Interviewer: The target is the transcriptional coactivator p15 (PC4) C-terminal domain-containing protein from Amygdalobacter.

Target sequence: MDTQTTSTNRRREPNETVKFVIKRHIAVLSEANSGWKRELNIVAWNDGPERYDIRDWNPEHKKMGRGIGLNENEVTALVKALSA

Starting minibinder: SLALAELEALSNAELIAKLRKLLKRVGKRVGISEDDDGGDFEAGEDASIETMATQVAKNAIRVLKKNPNPPKDQLIAFVIAYAAYLWIIERNS

This is the structural model for those sequences.
Amino acid sequence: MDTQTTSTNRRREPNETVKFVIKRHIAVLSEANSGWKRELNIVAWNDGPERYDIRDWNPEHKKMGRGIGLNENEVTALVKALSA
Amino acid sequence: SLALAELEALSNAELIAKLRKLLKRVGKRVGISEDDDGGDFEAGEDASIETMATQVAKNAIRVLKKNPNPPKDQLIAFVIAYAAYLWIIERNS
């Protein structure tokens, strides 16, 4: 592999190996006409702890949108405090 | 999980009551119309958290109008989502 001239345009590729495991699907909150769904799931990211995750997903769960992650204590505290 | 188990122990009526309280607080904070237009949300990387909160609130209102007794899993998901969204909205005020 001797093609050095093309590599000068590549400063640094993102090393964006993002692993996730959807441990539990809880519900669909909304669905767009495109087929994307806003879902609540329990997700483990990069072999990390389980979190409640509110996020947009494409139908194949290969692309994801912006989301909110909450741990168990945050869910319990927020629901209790804000729905009293 | 523990939080989910606590919410699953509530009745559907209790979950609906919690959801209505959350929706009322969200509406007061951001002036969310109770119009039924949450079905065509902006998906993907550009949606702000505030936009997501508004769209989910509108969807929950629509679900409650169309189905007086939604599935429990859906009620739990709306309660968690709206508590999270309200928390973010209140931090910005």

Designer: All structures and binding outcomes here are computed predictions, not measurements.

Interviewer: The start is our reference, and the first step is E6->D/A84->H. Binder E6 grazes target T76, and binder A84 rests on target L70. Is the predicted binder stronger or weaker?

Designer: Much weaker, with no reliable placement on the target. Histidine may crowd a hydrophobic spot that suits alanine, though either mutation could be responsible.

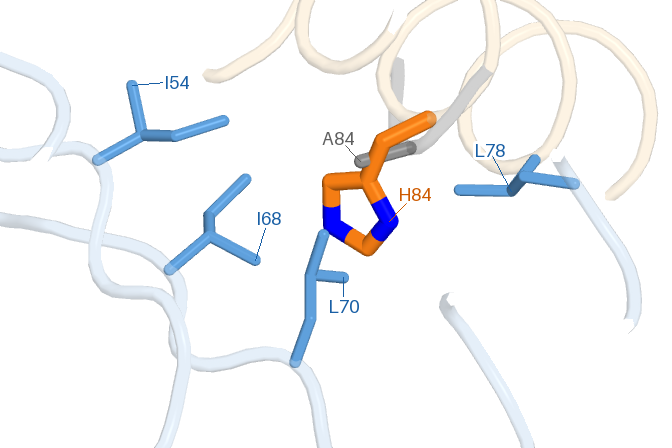
Binder A84->H near target I54, I68, L70 and L78, with the old side chain gray, the new one orange and target residues blue. These views use one predicted model apiece and draw its polar contacts as dashes; a bond that most other predictions lack is treated as absent in the text.

Interviewer: Any predicted benefit from F78->N/L86->I? In the binder's fourth helix, F78 lies against target L29 and L86 against target L82.

Designer: None; it's a liability. I86 still meets L82, but N78 hardly reaches L29, and binder R25 loses its hydrogen bond to L82's backbone. A small polar side chain probably covers leucine poorly.

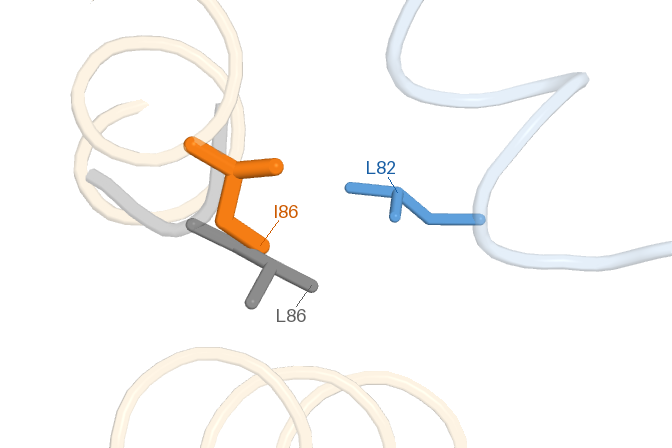
Binder L86->I beside target L82.

Interviewer: Binder L7 skims target V79, and binder A84 meets target L70. Does L7->F/A84->H weaken or strengthen predicted binding?

Designer: It weakens it greatly. F7 reaches target V79 and L82, and H84 reaches I68 and L70, but binder K18 and K21 let go of target S83 and A84. The added bulk may shift the helices.

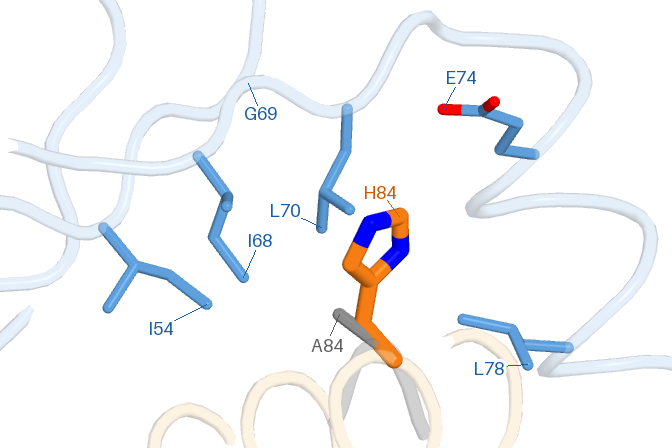
Binder A84->H among target I54, I68, L70, E74 and L78.

Interviewer: Binder loop residue E45 has no lasting contact, and D73 brushes target I26 and A27. Is E45->A/D73->E predicted stronger or weaker?

Designer: Neither; it's comparable, so the reference stays. A45 remains free and E73 just as marginal, suggesting that neither position contributes much.

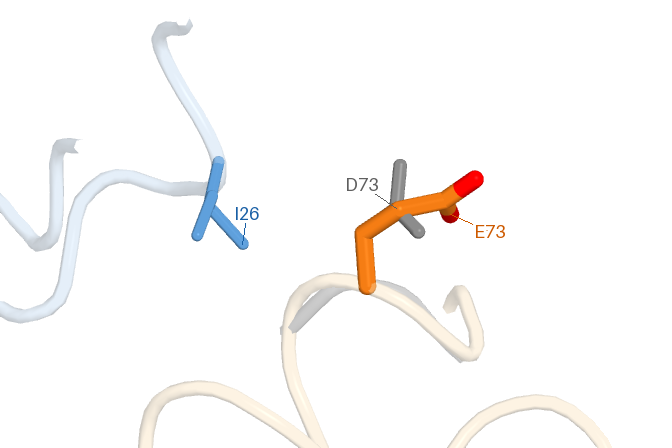
Binder D73->E near target I26.

Interviewer: Binder S1 hydrogen-bonds to target Y52, and E8 forms a salt bridge with target R24. Any computed benefit from S1->D/E8->P?

Designer: None. It's a severe liability, leaving the binding position uncertain. Proline cannot make that salt bridge and may distort the first helix, though D1 could contribute too.

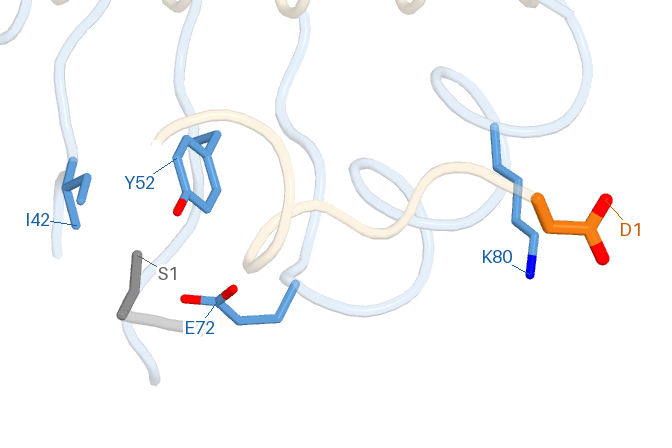
Binder S1->D, overlaid on the reference pose, near target I42, Y52 and E72.

Interviewer: Binder E6 and L7 lightly touch target T76 and V79, respectively. Does E6->I/L7->Y weaken or strengthen modelled binding?

Designer: It weakens it sharply, and no dependable complex emerges. As with phenylalanine earlier, a ring at position 7 may not fit, but both came with a second mutation.

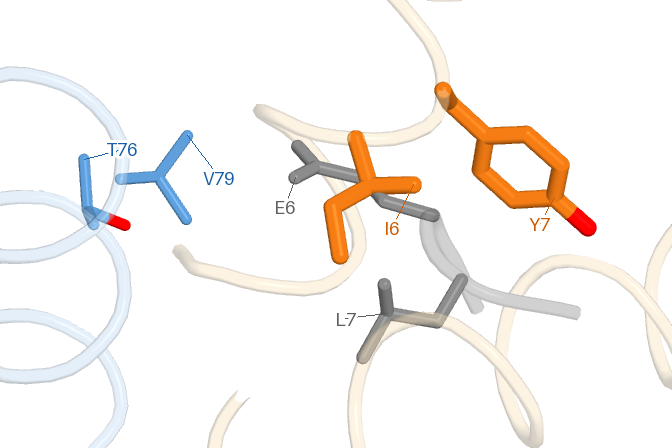
Binder E6->I/L7->Y beside target T76 and V79.

Interviewer: Binder loop residue F41 covers target E31, A32 and R38, while I88 meets target I68. Is F41->H/I88->W predicted stronger or weaker?

Designer: Neither, so we keep the reference. H41 only grazes A32, and W88 still meets I68. Either the phenylalanine contacts are dispensable or tryptophan offsets their loss.

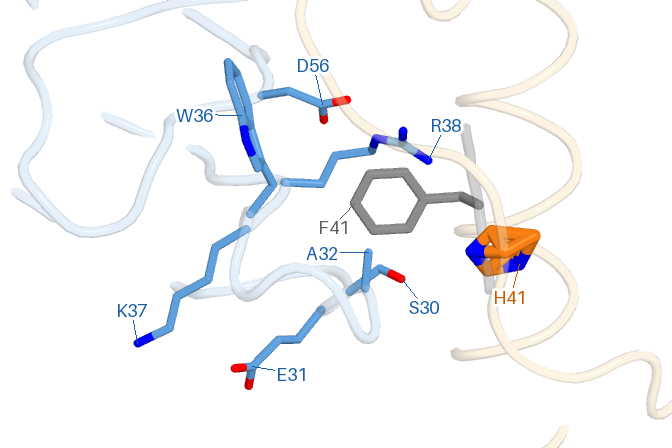
Binder F41->H near target E31, A32, W36 and R38.

Interviewer: Any predicted benefit from F41->Y/A84->E? Again, binder F41 covers target E31, A32 and R38, and binder A84 touches target L70.

Designer: None; it's a major liability. Y41 keeps those contacts, adds S30 and hydrogen-bonds to A32's backbone. E84, however, sits among target Y52, I54, L70 and V75. Burying a charge there is the likelier cost, and larger residues at binder position 84 have fared badly in every pairing.

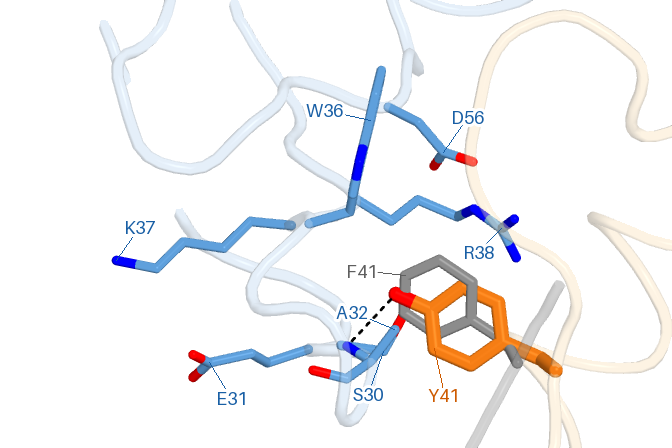
Binder F41->Y near target S30, E31, A32 and R38.

Interviewer: Binder L2 makes a backbone hydrogen bond to target E72, and L86 leans on target L82. Does L2->N/L86->Y weaken or strengthen predicted binding?

Designer: Neither; it's steady, and the reference stands. N2 touches E72 without that bond, and Y86 still covers L82. Position 86 seems tolerant, which points to F78->N as the earlier problem.

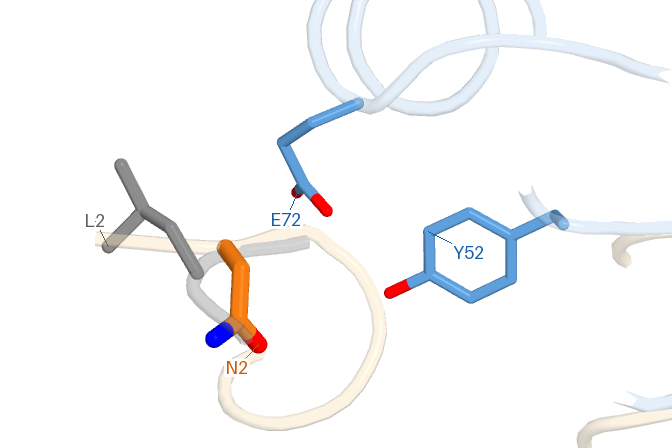
Binder L2->N near target Y52 and E72.

Interviewer: Binder V56, in the third helix, contacts target R38, and binder A83 nestles against target L78 and V79. Is V56->Y/A83->V predicted stronger or weaker?

Designer: Far weaker. Y56 spreads over target L29, R38 and I54, while V83 trades V79 for L82. Binder L4 and K18 lose their hydrogen bonds to target Y52 and S83, so the bigger side chains may be displacing the binder.

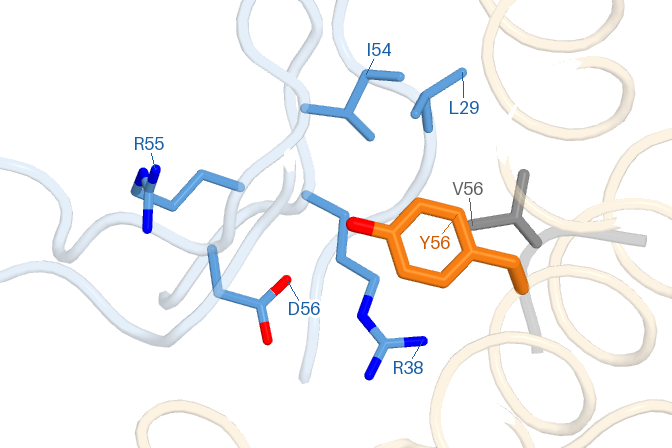
Binder V56->Y near target L29, R38 and I54.

Interviewer: Binder A3 touches target V75 and bonds through its backbone to E72. Binder K21 rests on target A84. Any modelled benefit from A3->L/K21->R?

Designer: No benefit, no harm, and no new reference. L3 adds target Y52 and T76, and R21 adds S83 and a hydrogen bond to A84's backbone. Binder L4 loses its bond to Y52, perhaps cancelling the gains.

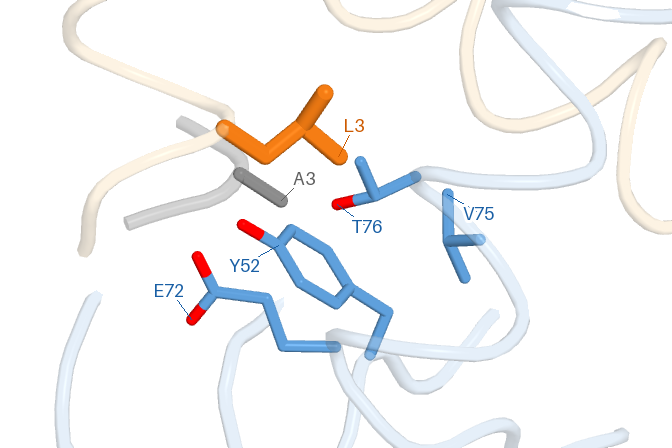
Binder A3->L among target Y52, E72, V75 and T76.

Interviewer: Binder K18 hydrogen-bonds to target S83, and Y85 lies on target I68. Does K18->Y/Y85->R weaken or strengthen predicted binding?

Designer: It weakens it drastically, with no trustworthy docking arrangement. Arginine would bring charge to a hydrophobic contact, and tyrosine may not reproduce lysine's bond. Either could matter.

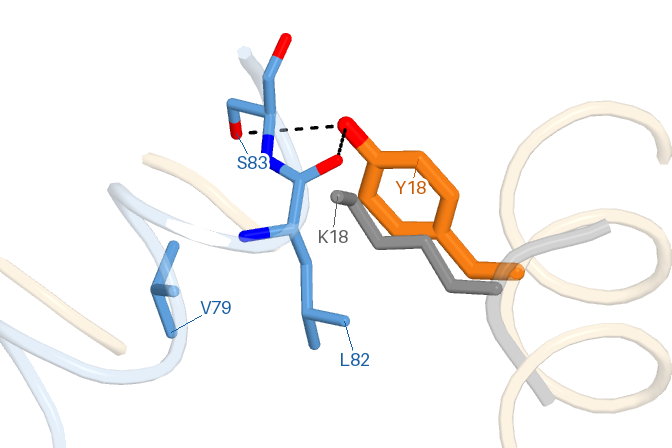
Binder K18->Y near target V79, L82 and S83.

Interviewer: Binder loop residue A43 touches target W36, and M52, in the third helix, lies against target R38. Is A43->G/M52->R predicted stronger or weaker?

Designer: Stronger, and this becomes the reference. R52 keeps the R38 contact and adds a backbone hydrogen bond to it. G43 makes only glancing contacts, but neighbouring E42 and G44 gain backbone hydrogen bonds to target S34 and D56. Glycine's flexibility may let the loop settle, though the mutations' effects can't be separated.

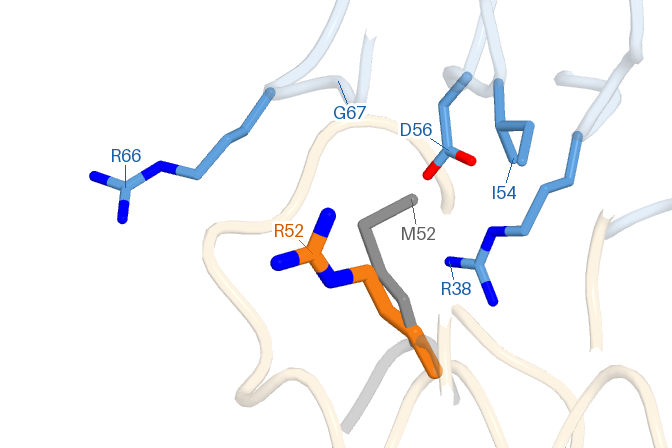
Binder M52->R near target R38, I54, D56 and R66.

Interviewer: Binder L4 contacts target R24, I26 and Y52, bonding to Y52 through its backbone. I80 sits against target L40, Y52 and V75. Any predicted benefit from L4->I/I80->T?

Designer: None. It's a heavy liability, and the model cannot place the binder reliably. Threonine probably underfills a hydrophobic patch, while isoleucine's earlier branching may fit poorly at position 4.

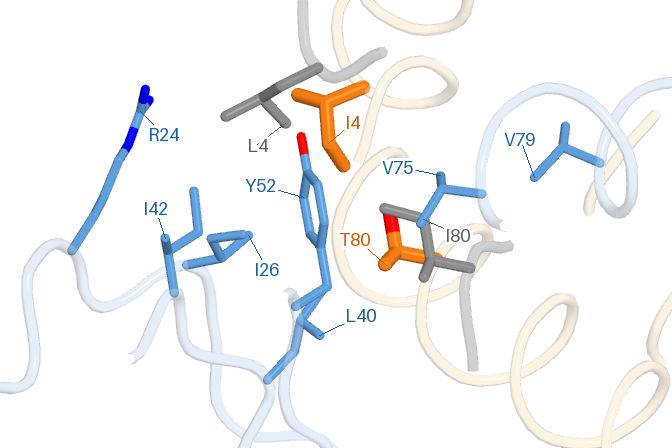
Binder L4->I/I80->T, overlaid on the reference pose, near target R24, I26, L40, Y52 and V75.

Interviewer: Binder A81 now touches target L29 and I54, and E90 grazes target L82. Does A81->P/E90->S weaken or strengthen computed binding?

Designer: It weakens it severely, leaving no convincing bound structure. Proline lacks the backbone NH a helix needs, so it likely disrupts the fourth helix in the middle of the interface.

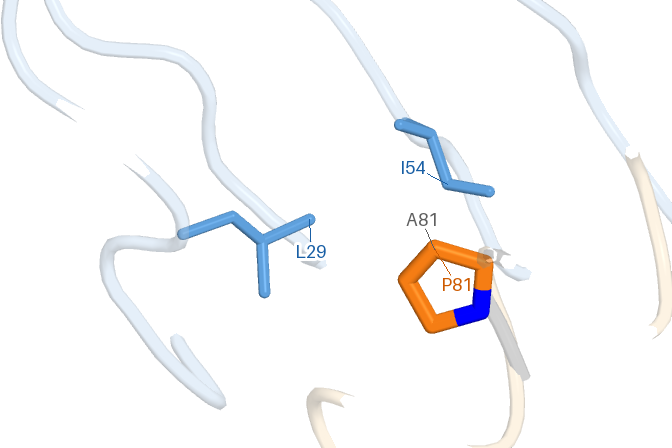
Binder A81->P beside target L29 and I54.

Interviewer: In this reference, binder V56 contacts target L29 and R38, while K65 has no stable target partner. Is V56->T/K65->R predicted stronger or weaker?

Designer: Stronger, so both mutations carry forward. T56 hydrogen-bonds to R38, while R65 stays free. Unlike the tyrosine tried earlier, threonine offers a hydroxyl at about valine's size. That is the likelier source of the gain, though it isn't isolated.

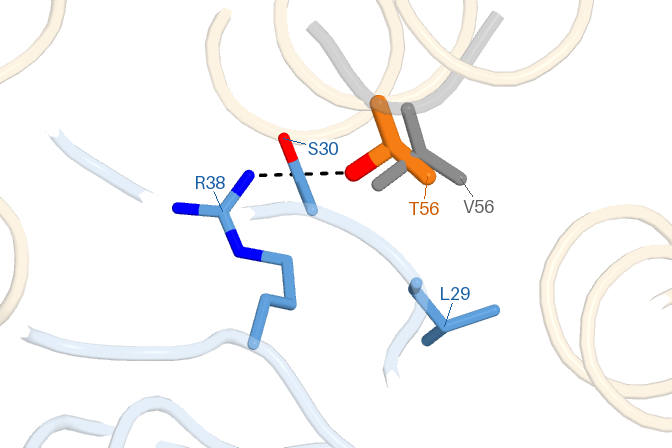
Binder V56->T near target L29, S30 and R38.

Interviewer: Binder K21 now touches target S83 and A84 and bonds to the latter's backbone. Binder I88 meets target I68. Any predicted benefit from K21->R/I88->E?

Designer: None; it's a liability. R21 moves the bond to S83's backbone, and E88 remains against I68. Since R21 and W88 each appeared in neutral steps, I suspect the charge beside that isoleucine.

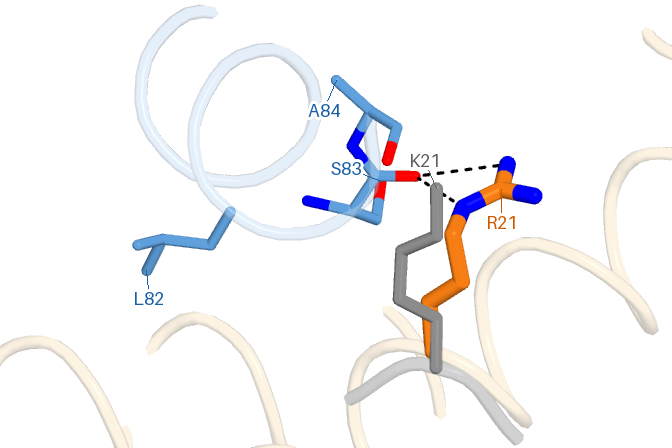
Binder K21->R near target L82, S83 and A84.

Interviewer: Binder K21 has those same contacts, and I89 has no consistent ones. Does K21->R/I89->L weaken or strengthen predicted binding?

Designer: It weakens it. R21 bonds to the backbones of target S83 and A84, L89 stays free, and binder A3 loses its packing against target E72. These contacts don't clearly explain the decline; arginine may also suit this reference less well.

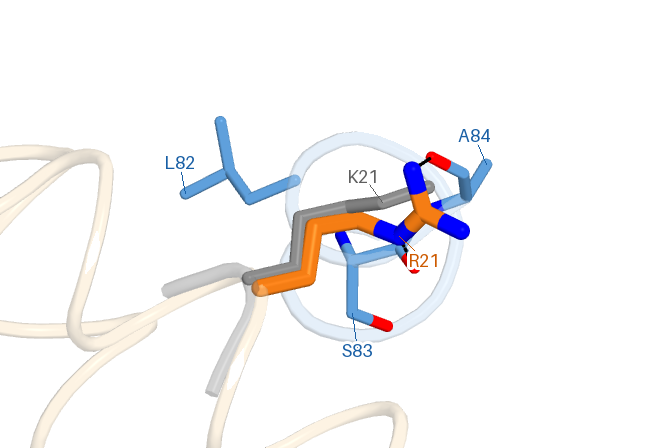
Binder K21->R beside target L82, S83 and A84.

Interviewer: Binder loop residue D46 now forms a salt bridge with target R66, and T51 has no regular target contact. Is D46->N/T51->E predicted stronger or weaker?

Designer: Much weaker. Neither new residue holds on to the target. Neutral asparagine gives up the salt bridge, which probably anchors the loop, although E51 might also disturb the binder.

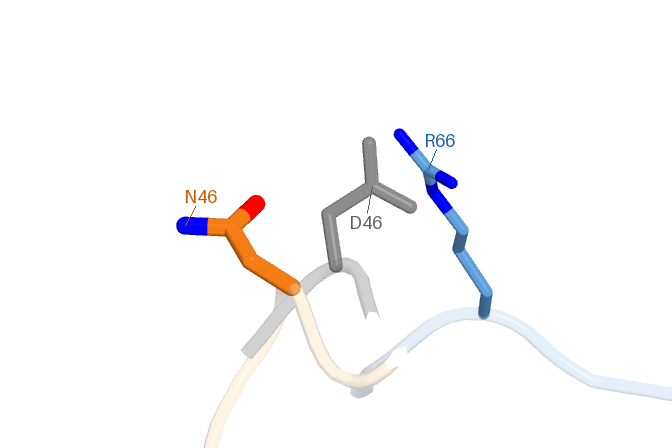
Binder D46->N beside target R66.

Interviewer: Which design is best overall?

Designer: The one carrying A43->G/M52->R/V56->T/K65->R. It is predicted to bind far better than the start, with a confidently modelled interface.

Final sequence: SLALAELEALSNAELIAKLRKLLKRVGKRVGISEDDDGGDFEGGEDASIETRATQTAKNAIRVLRKNPNPPKDQLIAFVIAYAAYLWIIERNS

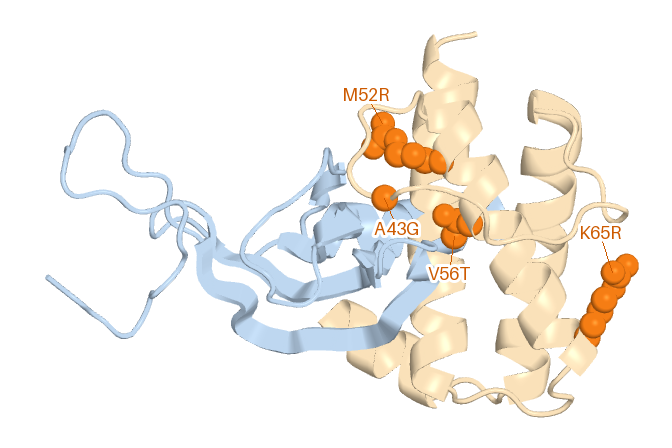
The final complex, with the target pale blue, the binder pale orange and side chains that differ from the start as orange spheres.

Interviewer: What does this target want from a binder?

Designer: The predictions favor an intact, largely hydrophobic fourth helix. Binder F78, I80, Y85, W87 and I88 cover target L29, L40, I68, L70, V75 and L78, with small alanines at binder positions 81, 83 and 84.

Around that core, they favor binder L4 against target I26 and Y52, acidic E8 and D46 facing target R24 and R66, and K18 bonding to target S83. The gains come with a flexible glycine at binder position 43, and with R52 and a small hydroxyl side chain at 56 beside target R38.

They argue against helix prolines, charges on hydrophobic contacts, lost salt bridges and extra bulk at binder positions 7, 56, 83 and 84. Because the mutations come in pairs, these preferences remain inferences, and added contacts alone don't assure stronger predicted binding.